Researcher: The target is a DUF1318 domain-containing protein from Enterobacterales: MKIQLAVILVALSLFSGNGWALTLNEARTQGRVGETLNGYLVALQTDAETQALVSEINKARSASYQQLAESNNIPPDEVAKMAGQKLVARAKPGEYVQGINGKWLRK

The starting binder is a nanobody: QLQLVESGGGLVQAGGSMRLSCAASGSGDFFILGWHRQAPGKQRELVAAIVEYYGDYDDSVKGRFTISRDNTKNTVYLQMNSLKVEDTAVYYCARQVIEPGGAYIYWGQGTQVTVSS

Where do they meet?

Modeller: At a mostly helical site, where target Leu68, Ile74, Val79, Met82, Ala83 and Leu87 offer nonpolar surface alongside polar Arg61, Ser64, Asn72, Lys86 and Arg90. All three binder CDR loops take part. The complexes are computed models, so structures and outcomes alike are predictions rather than measurements. Numbering runs sequentially along each chain, without an antibody scheme.

Researcher: The first round gives the binder tyrosine in place of Phe31 and valine in place of Leu33. What happens?

Modeller: Predicted binding is reduced. In CDR1, Phe31 lies against target Leu68, Val79, Met82 and Lys86, while binder Leu33 has no steady partner. The variant cannot be placed reliably, so its contacts are unknown.

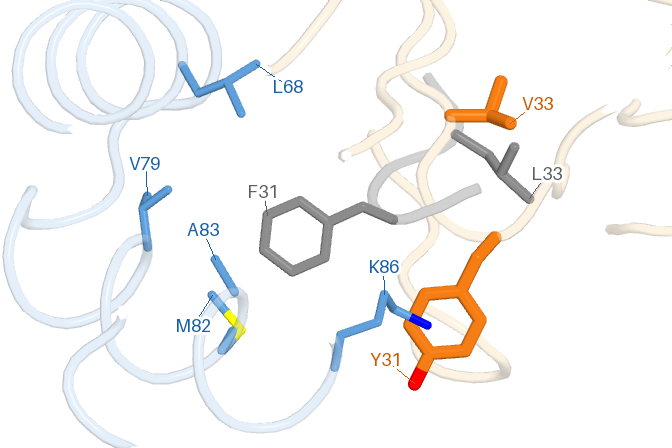
Tyrosine in place of Phe31 and valine in place of Leu33 are overlaid on the earlier pose, old side chains gray and new orange, with target Leu68 and Met82 blue. Each close-up shows one of several predicted models, with close polar atoms joined by dashes; some don't hold up in repeat predictions, and the text doesn't count them.

Researcher: And tyrosine in place of Phe31 alone?

Modeller: That is expected to reduce affinity greatly. No dependable pose emerges, but in this setting the added hydroxyl may suit the ring's largely nonpolar surroundings poorly.

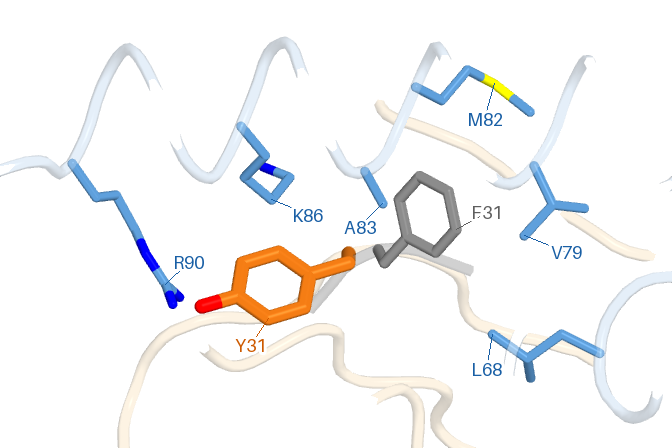
Tyrosine in place of Phe31, overlaid on the earlier pose, with target Val79 and Met82.

Researcher: What about asparagine in place of Phe30, methionine in place of Phe31, glycine in place of Val51 and alanine in place of Gly102?

Modeller: The set is predicted to diminish binding. Phe30 and Gly102 only graze the target, but Phe31 and CDR2's Val51 both meet target Met82. Losing nonpolar bulk there may matter, though the pose is uncertain and no mutation is isolated.

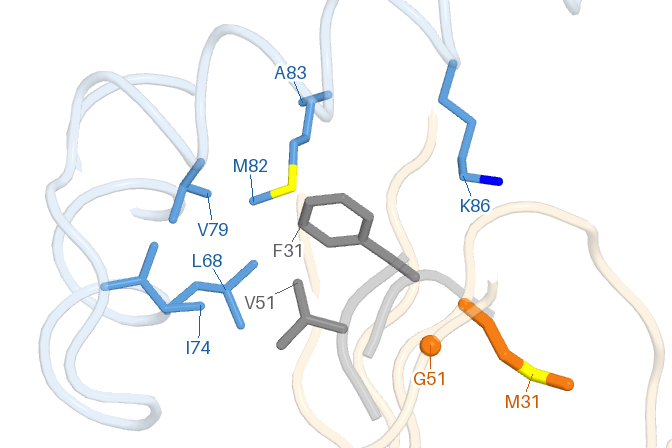
Methionine in place of Phe31 and glycine in place of Val51, overlaid on the earlier pose, with target Ile74 and Met82.

Researcher: Glycine in place of Ile32?

Modeller: That design is far less likely to bind, by the model. Ile32 rests against target Asn72. Glycine removes that side chain and may loosen CDR1, and the binder's placement becomes unclear.

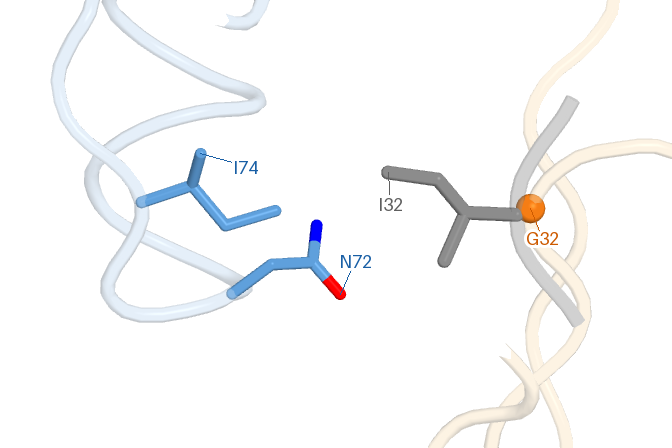
Glycine in place of Ile32, overlaid on the earlier pose, with target Asn72 and Ile74.

Researcher: Glutamate in place of Gly102?

Modeller: Predicted binding is reduced. This CDR3 glycine brushes target Arg61 and Ser64. The variant has no reliable pose; perhaps the loop needs glycine's small size or backbone freedom.

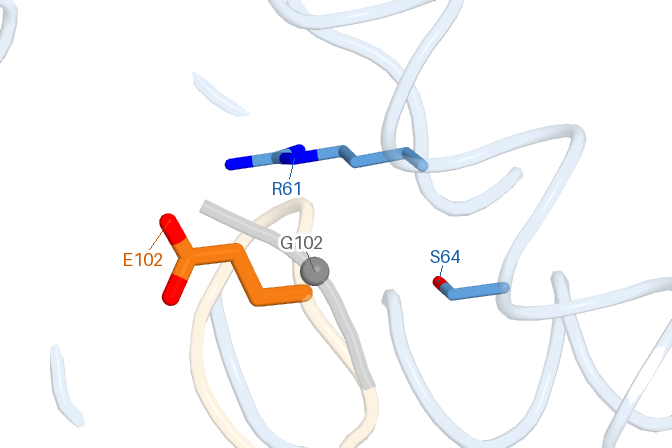
Glutamate in place of Gly102, overlaid on the earlier pose, with target Arg61 and Ser64.

Researcher: How about asparagine in place of Glu52 and threonine in place of Ile105?

Modeller: The pair is expected to enhance affinity, and both enter the running best. In CDR2, Asn52 settles against target Met82, which glutamate only skims, while CDR3's position 105 gives up target Leu68. Binder Phe30 gains a backbone hydrogen bond to target Lys86, and binder Ile98 reaches target Tyr65. These gains may outweigh the loss, but neither mutation can be credited alone.

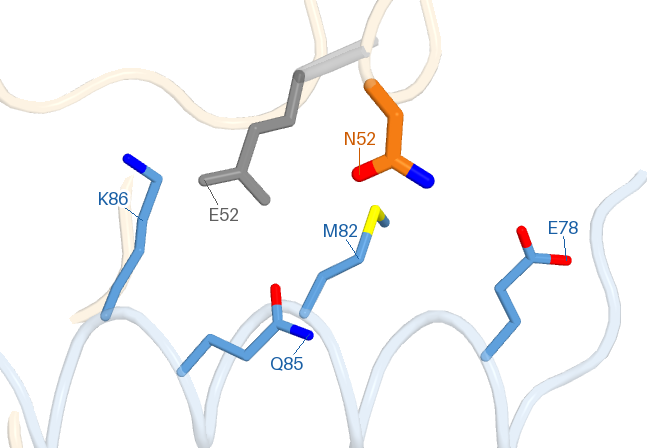
Asparagine in place of Glu52, with target Met82 and Lys86.

Researcher: Valine in place of Ile98?

Modeller: Predicted binding is improved, so valine stays. This CDR3 residue loses target Tyr65 but keeps Ala83, Lys86, Leu87 and its backbone hydrogen bond to Arg90. Binder Ile32 also gains target Ile74, suggesting that the smaller side chain lets the loops seat better.

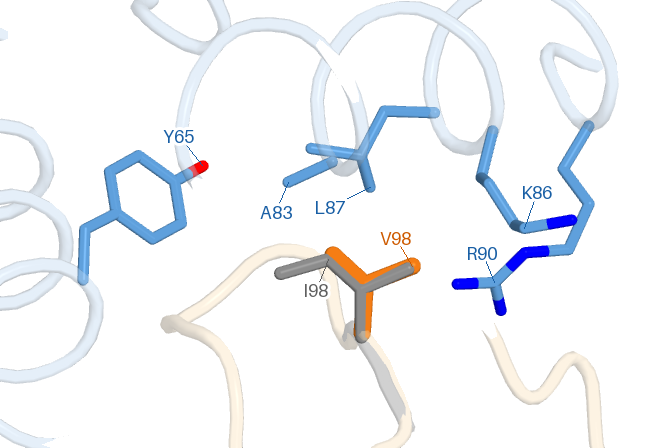
Valine in place of Ile98, with target Ala83, Leu87 and Arg90.

Researcher: Isoleucine in place of Gln96?

Modeller: It is predicted to diminish binding. Either CDR3 residue touches target Leu68, but binder Phe31 now loses that leucine, and binder Ile32 loses target Asn72 and Ile74. The branched side chain may compete with CDR1 as it sits here.

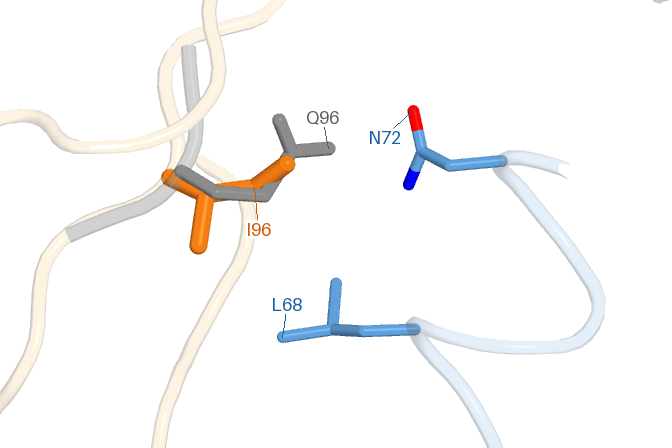
Isoleucine in place of Gln96, with target Leu68 and Asn72.

Researcher: Valine in place of Pro100?

Modeller: The variant is less likely to bind, by the model. The backbone hydrogen bond to target Arg61 survives, while side-chain contact moves from target Leu87 to Leu24. Proline's rigid ring may help shape CDR3.

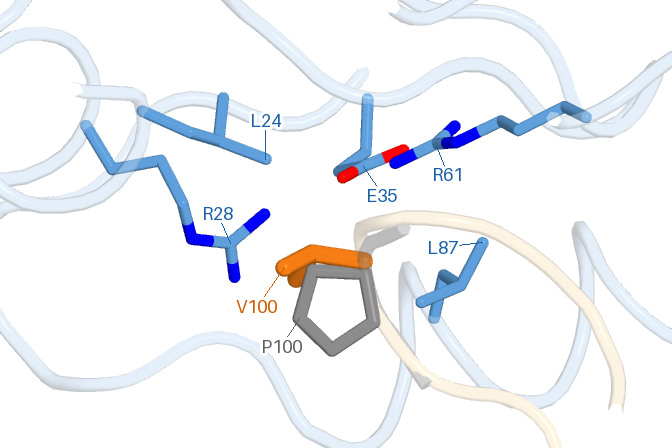
Valine in place of Pro100, with target Leu24, Arg61 and Leu87.

Researcher: What does tyrosine in place of Phe31 do on this running best?

Modeller: Predicted binding is sharply reduced. Phe31 still occupies the patch around target Leu68 and Val79, and the variant cannot be positioned with confidence. Burying a hydroxyl there may again be costly.

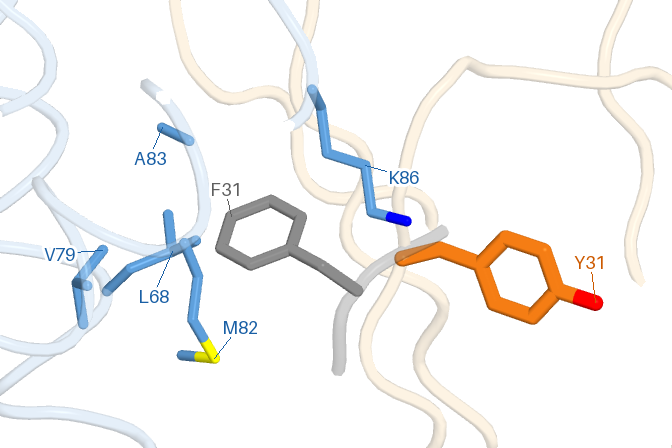
Tyrosine in place of Phe31, overlaid on the earlier pose, with target Leu68 and Val79.

Researcher: And tyrosine in place of Phe31, leucine in place of Val51, isoleucine in place of Gln96 and aspartate in place of Glu99?

Modeller: Together they are predicted to boost binding greatly, and all four join the running best. Leu51 keeps target Ile74 and Met82 and adds Glu78 and Val79, while binder Ile96 spans target Leu68 and Met82. Binder Tyr31 merely grazes the target, as does Asp99, like the glutamate before it.

Elsewhere, binder Ile32 loses its contacts, but Leu33 meets target Asn72, framework His36 hydrogen-bonds to that asparagine, and binder Tyr54 gains target Pro75. Plausibly Leu51 and Ile96 take over the nonpolar patch, sparing tyrosine from burial. Two mutations that are unfavorable alone can thus belong to a favorable combination.

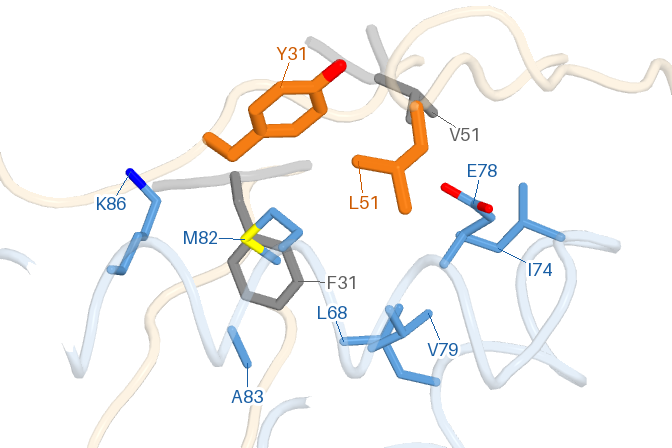
Tyrosine in place of Phe31 and leucine in place of Val51, with target Ile74, Val79 and Met82.

Researcher: Methionine in place of Phe30, arginine in place of Tyr31, tyrosine in place of Leu33 and aspartate in place of Gly101?

Modeller: These are expected to reduce affinity greatly. Of the replaced residues, only Leu33 has a firm contact, with target Asn72. Tyrosine may be too bulky there, but without a trustworthy pose the cause stays open.

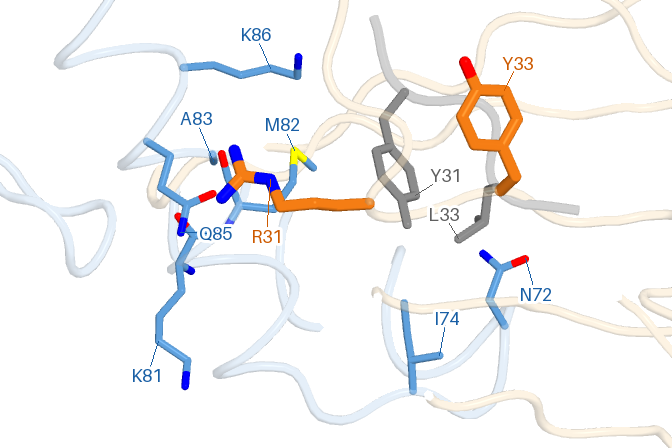
Arginine in place of Tyr31 and tyrosine in place of Leu33, overlaid on the earlier pose, with target Asn72 and Met82.

Researcher: Isoleucine in place of Tyr31, glutamine in place of Leu33, methionine in place of Gly101 and glutamine in place of Ala103?

Modeller: By the model, binding is far less likely. CDR3's Ala103 tucks against target Tyr65, its backbone hydrogen-bonded to target Ser64. Enlarging it or disturbing binder Leu33 could be responsible, though the new contacts are unresolved.

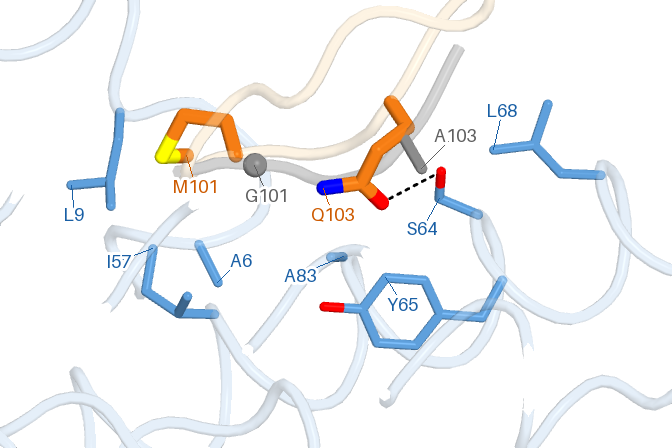
Glutamine in place of Ala103 and methionine in place of Gly101, with target Ser64 and Tyr65.

Researcher: What of phenylalanine in place of Leu33 and tyrosine in place of Asp99?

Modeller: Predicted binding is greatly reduced. Position 33 loses target Asn72, binder Ile96 loses target Met82, and position 99 stays peripheral. An aromatic ring may not fit where leucine does, although the two mutations are not separated.

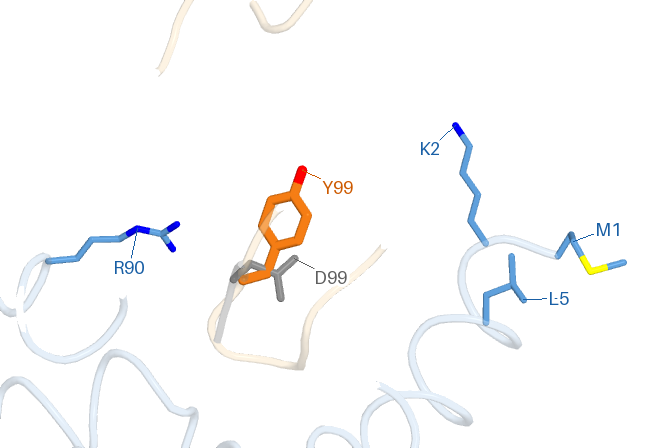
Tyrosine in place of Asp99, with target Leu5 and Arg90.

Researcher: Asparagine in place of Asp29, leucine in place of Asp99, leucine in place of Tyr104 and valine in place of Thr105?

Modeller: This round is predicted to diminish binding severely. CDR1's Asp29 forms salt bridges with target Lys86 and Arg90, which neutral asparagine cannot, and binder Tyr104 leans on target Ser64. Either change could contribute, but the variant's placement is uncertain.

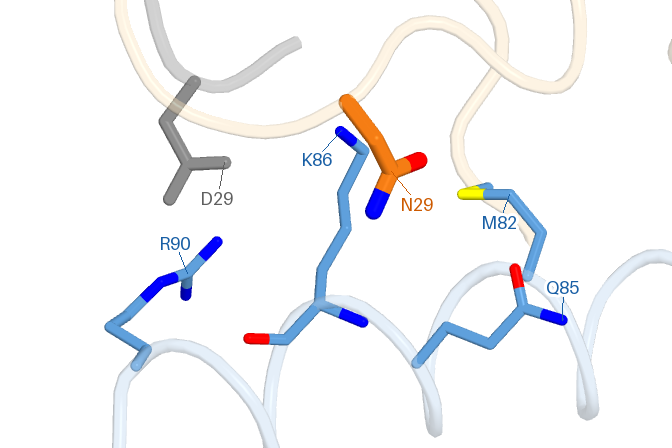
Asparagine in place of Asp29, overlaid on the earlier pose, with target Lys86 and Arg90.

Researcher: Histidine in place of Gly102?

Modeller: It is expected to reduce affinity sharply. Glycine skims target Arg61, Ser64 and Tyr65, and histidine yields no clear pose. As with glutamate, a side chain may crowd or strain the loop.

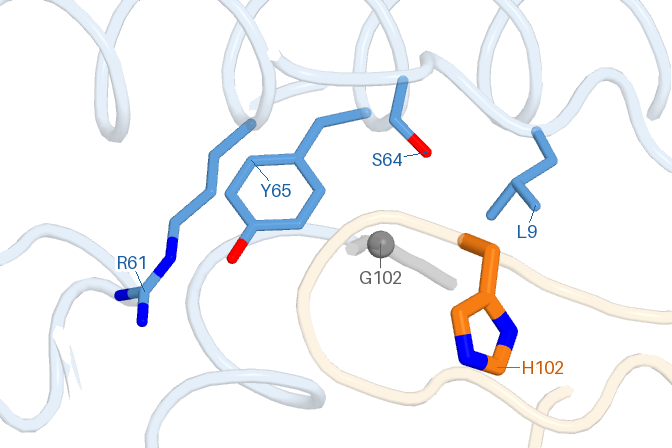
Histidine in place of Gly102, with target Arg61, Ser64 and Tyr65.

Researcher: Phenylalanine in place of Tyr31, glycine in place of Leu33, arginine in place of Tyr54 and leucine in place of Asp56?

Modeller: Predicted binding is much reduced. Phe31 regains target Val79, and in CDR2, Arg54 forms a salt bridge with target Glu78 while Leu56 meets target Ile74. However, the binder shifts: positions 33 and 36 lose target Asn72, and positions 96 and 98 lose target Met82. Those losses apparently outweigh the gains.

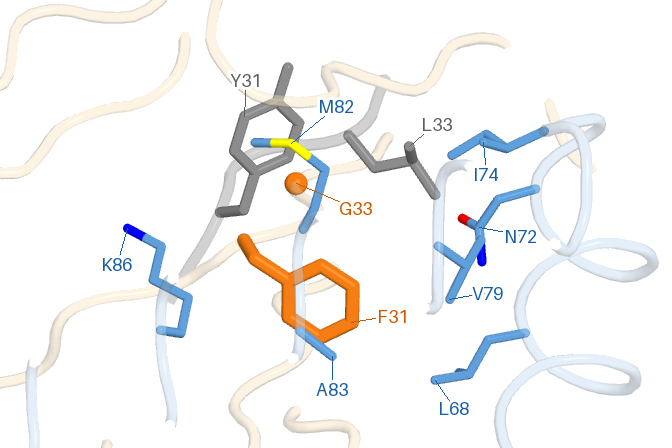
Phenylalanine in place of Tyr31 and glycine in place of Leu33, with target Asn72 and Met82.

Researcher: Glutamate in place of Leu51, serine in place of Asn52, asparagine in place of Ile96 and leucine in place of Gly101?

Modeller: That variant is much less likely to bind, by the model. Position 51 keeps only target Met82 and position 96 only target Leu68, while the other two make little contact. The pose moves, with binder Ile32 replacing Leu33 and His36 at target Asn72. Polar residues probably cover the nonpolar patch less well in this arrangement.

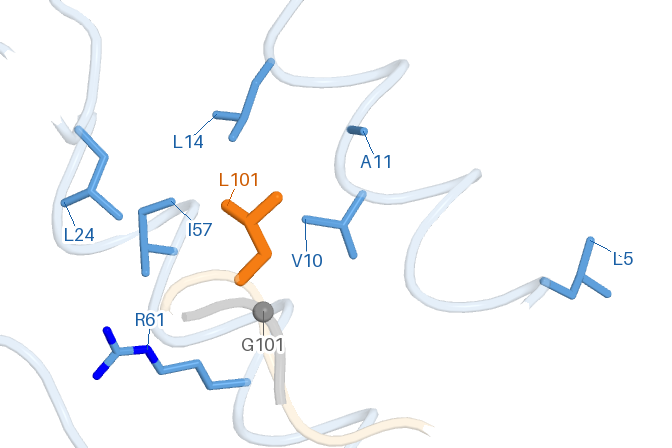
Leucine in place of Gly101, with target Ile57 and Arg61.

Researcher: Aspartate in place of Gly101 and proline in place of Ala103?

Modeller: The pair is predicted to diminish binding greatly. Gly101 only brushes the target, whereas Ala103 makes a backbone hydrogen bond to target Ser64. Proline restricts the backbone and lacks an amide hydrogen, so it might disrupt that bond, but the pose is unsettled and aspartate may also contribute.

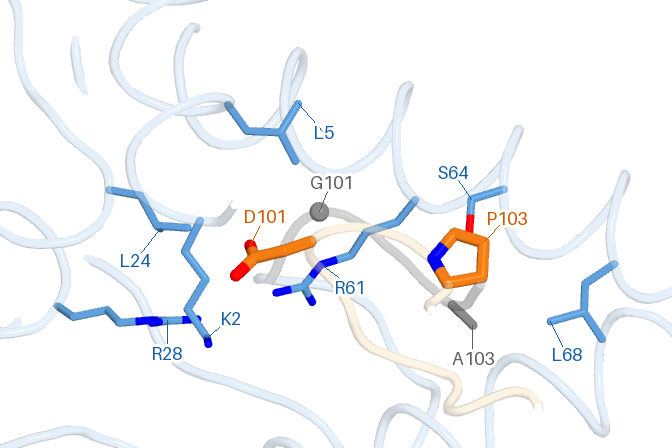
Proline in place of Ala103 and aspartate in place of Gly101, overlaid on the earlier pose, with target Arg61 and Ser64.

Researcher: Which design is best overall?

Modeller: The one from round eleven, carrying Tyr31, Leu51, Asn52, Ile96, Val98, Asp99 and Thr105. Its interface is confidently modelled, and predicted binding is greatly improved over the start. Its sequence is: QLQLVESGGGLVQAGGSMRLSCAASGSGDFYILGWHRQAPGKQRELVAAILNYYGDYDDSVKGRFTISRDNTKNTVYLQMNSLKVEDTAVYYCARIVVDPGGAYTYWGQGTQVTVSS

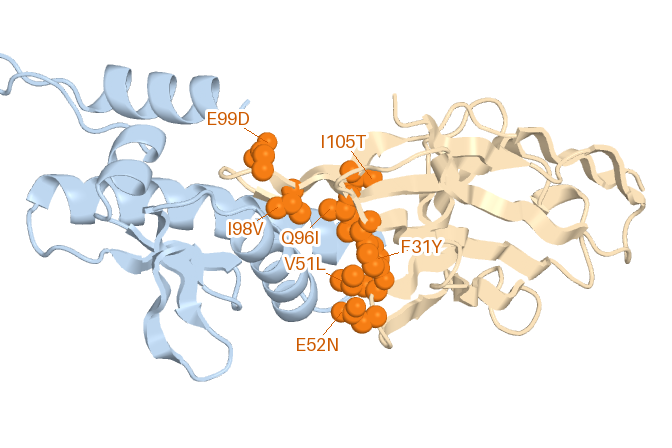
The whole final complex, target pale blue and binder pale orange, with side chains that differ from the start as orange spheres.

Researcher: So what does this target want from a binder?

Modeller: The predictions favor aliphatic side chains around target Met82: binder Leu51, Ile96 and the compact Val98, with the first two supported only as part of a combination. Around that core, they favor an acidic residue at binder position 29 facing target Lys86 and Arg90, binder Leu33, His36 and Leu46 around target Asn72, and binder Tyr54 against target Pro75 and Glu78. CDR3 adds backbone hydrogen bonds from Val98, Pro100 and Ala103 to target Arg90, Arg61 and Ser64, respectively.

They also favor keeping the binder's Pro100 and Gly102, and disfavor tyrosine at 31, glycine at 32 or isoleucine at 96 as lone mutations. Less certainly, since the evidence comes from combined mutations, they argue against enlarging positions 101 and 103, putting an aromatic ring at 33, removing the charge at 29, or making 51 and 96 polar once they cover the nonpolar patch.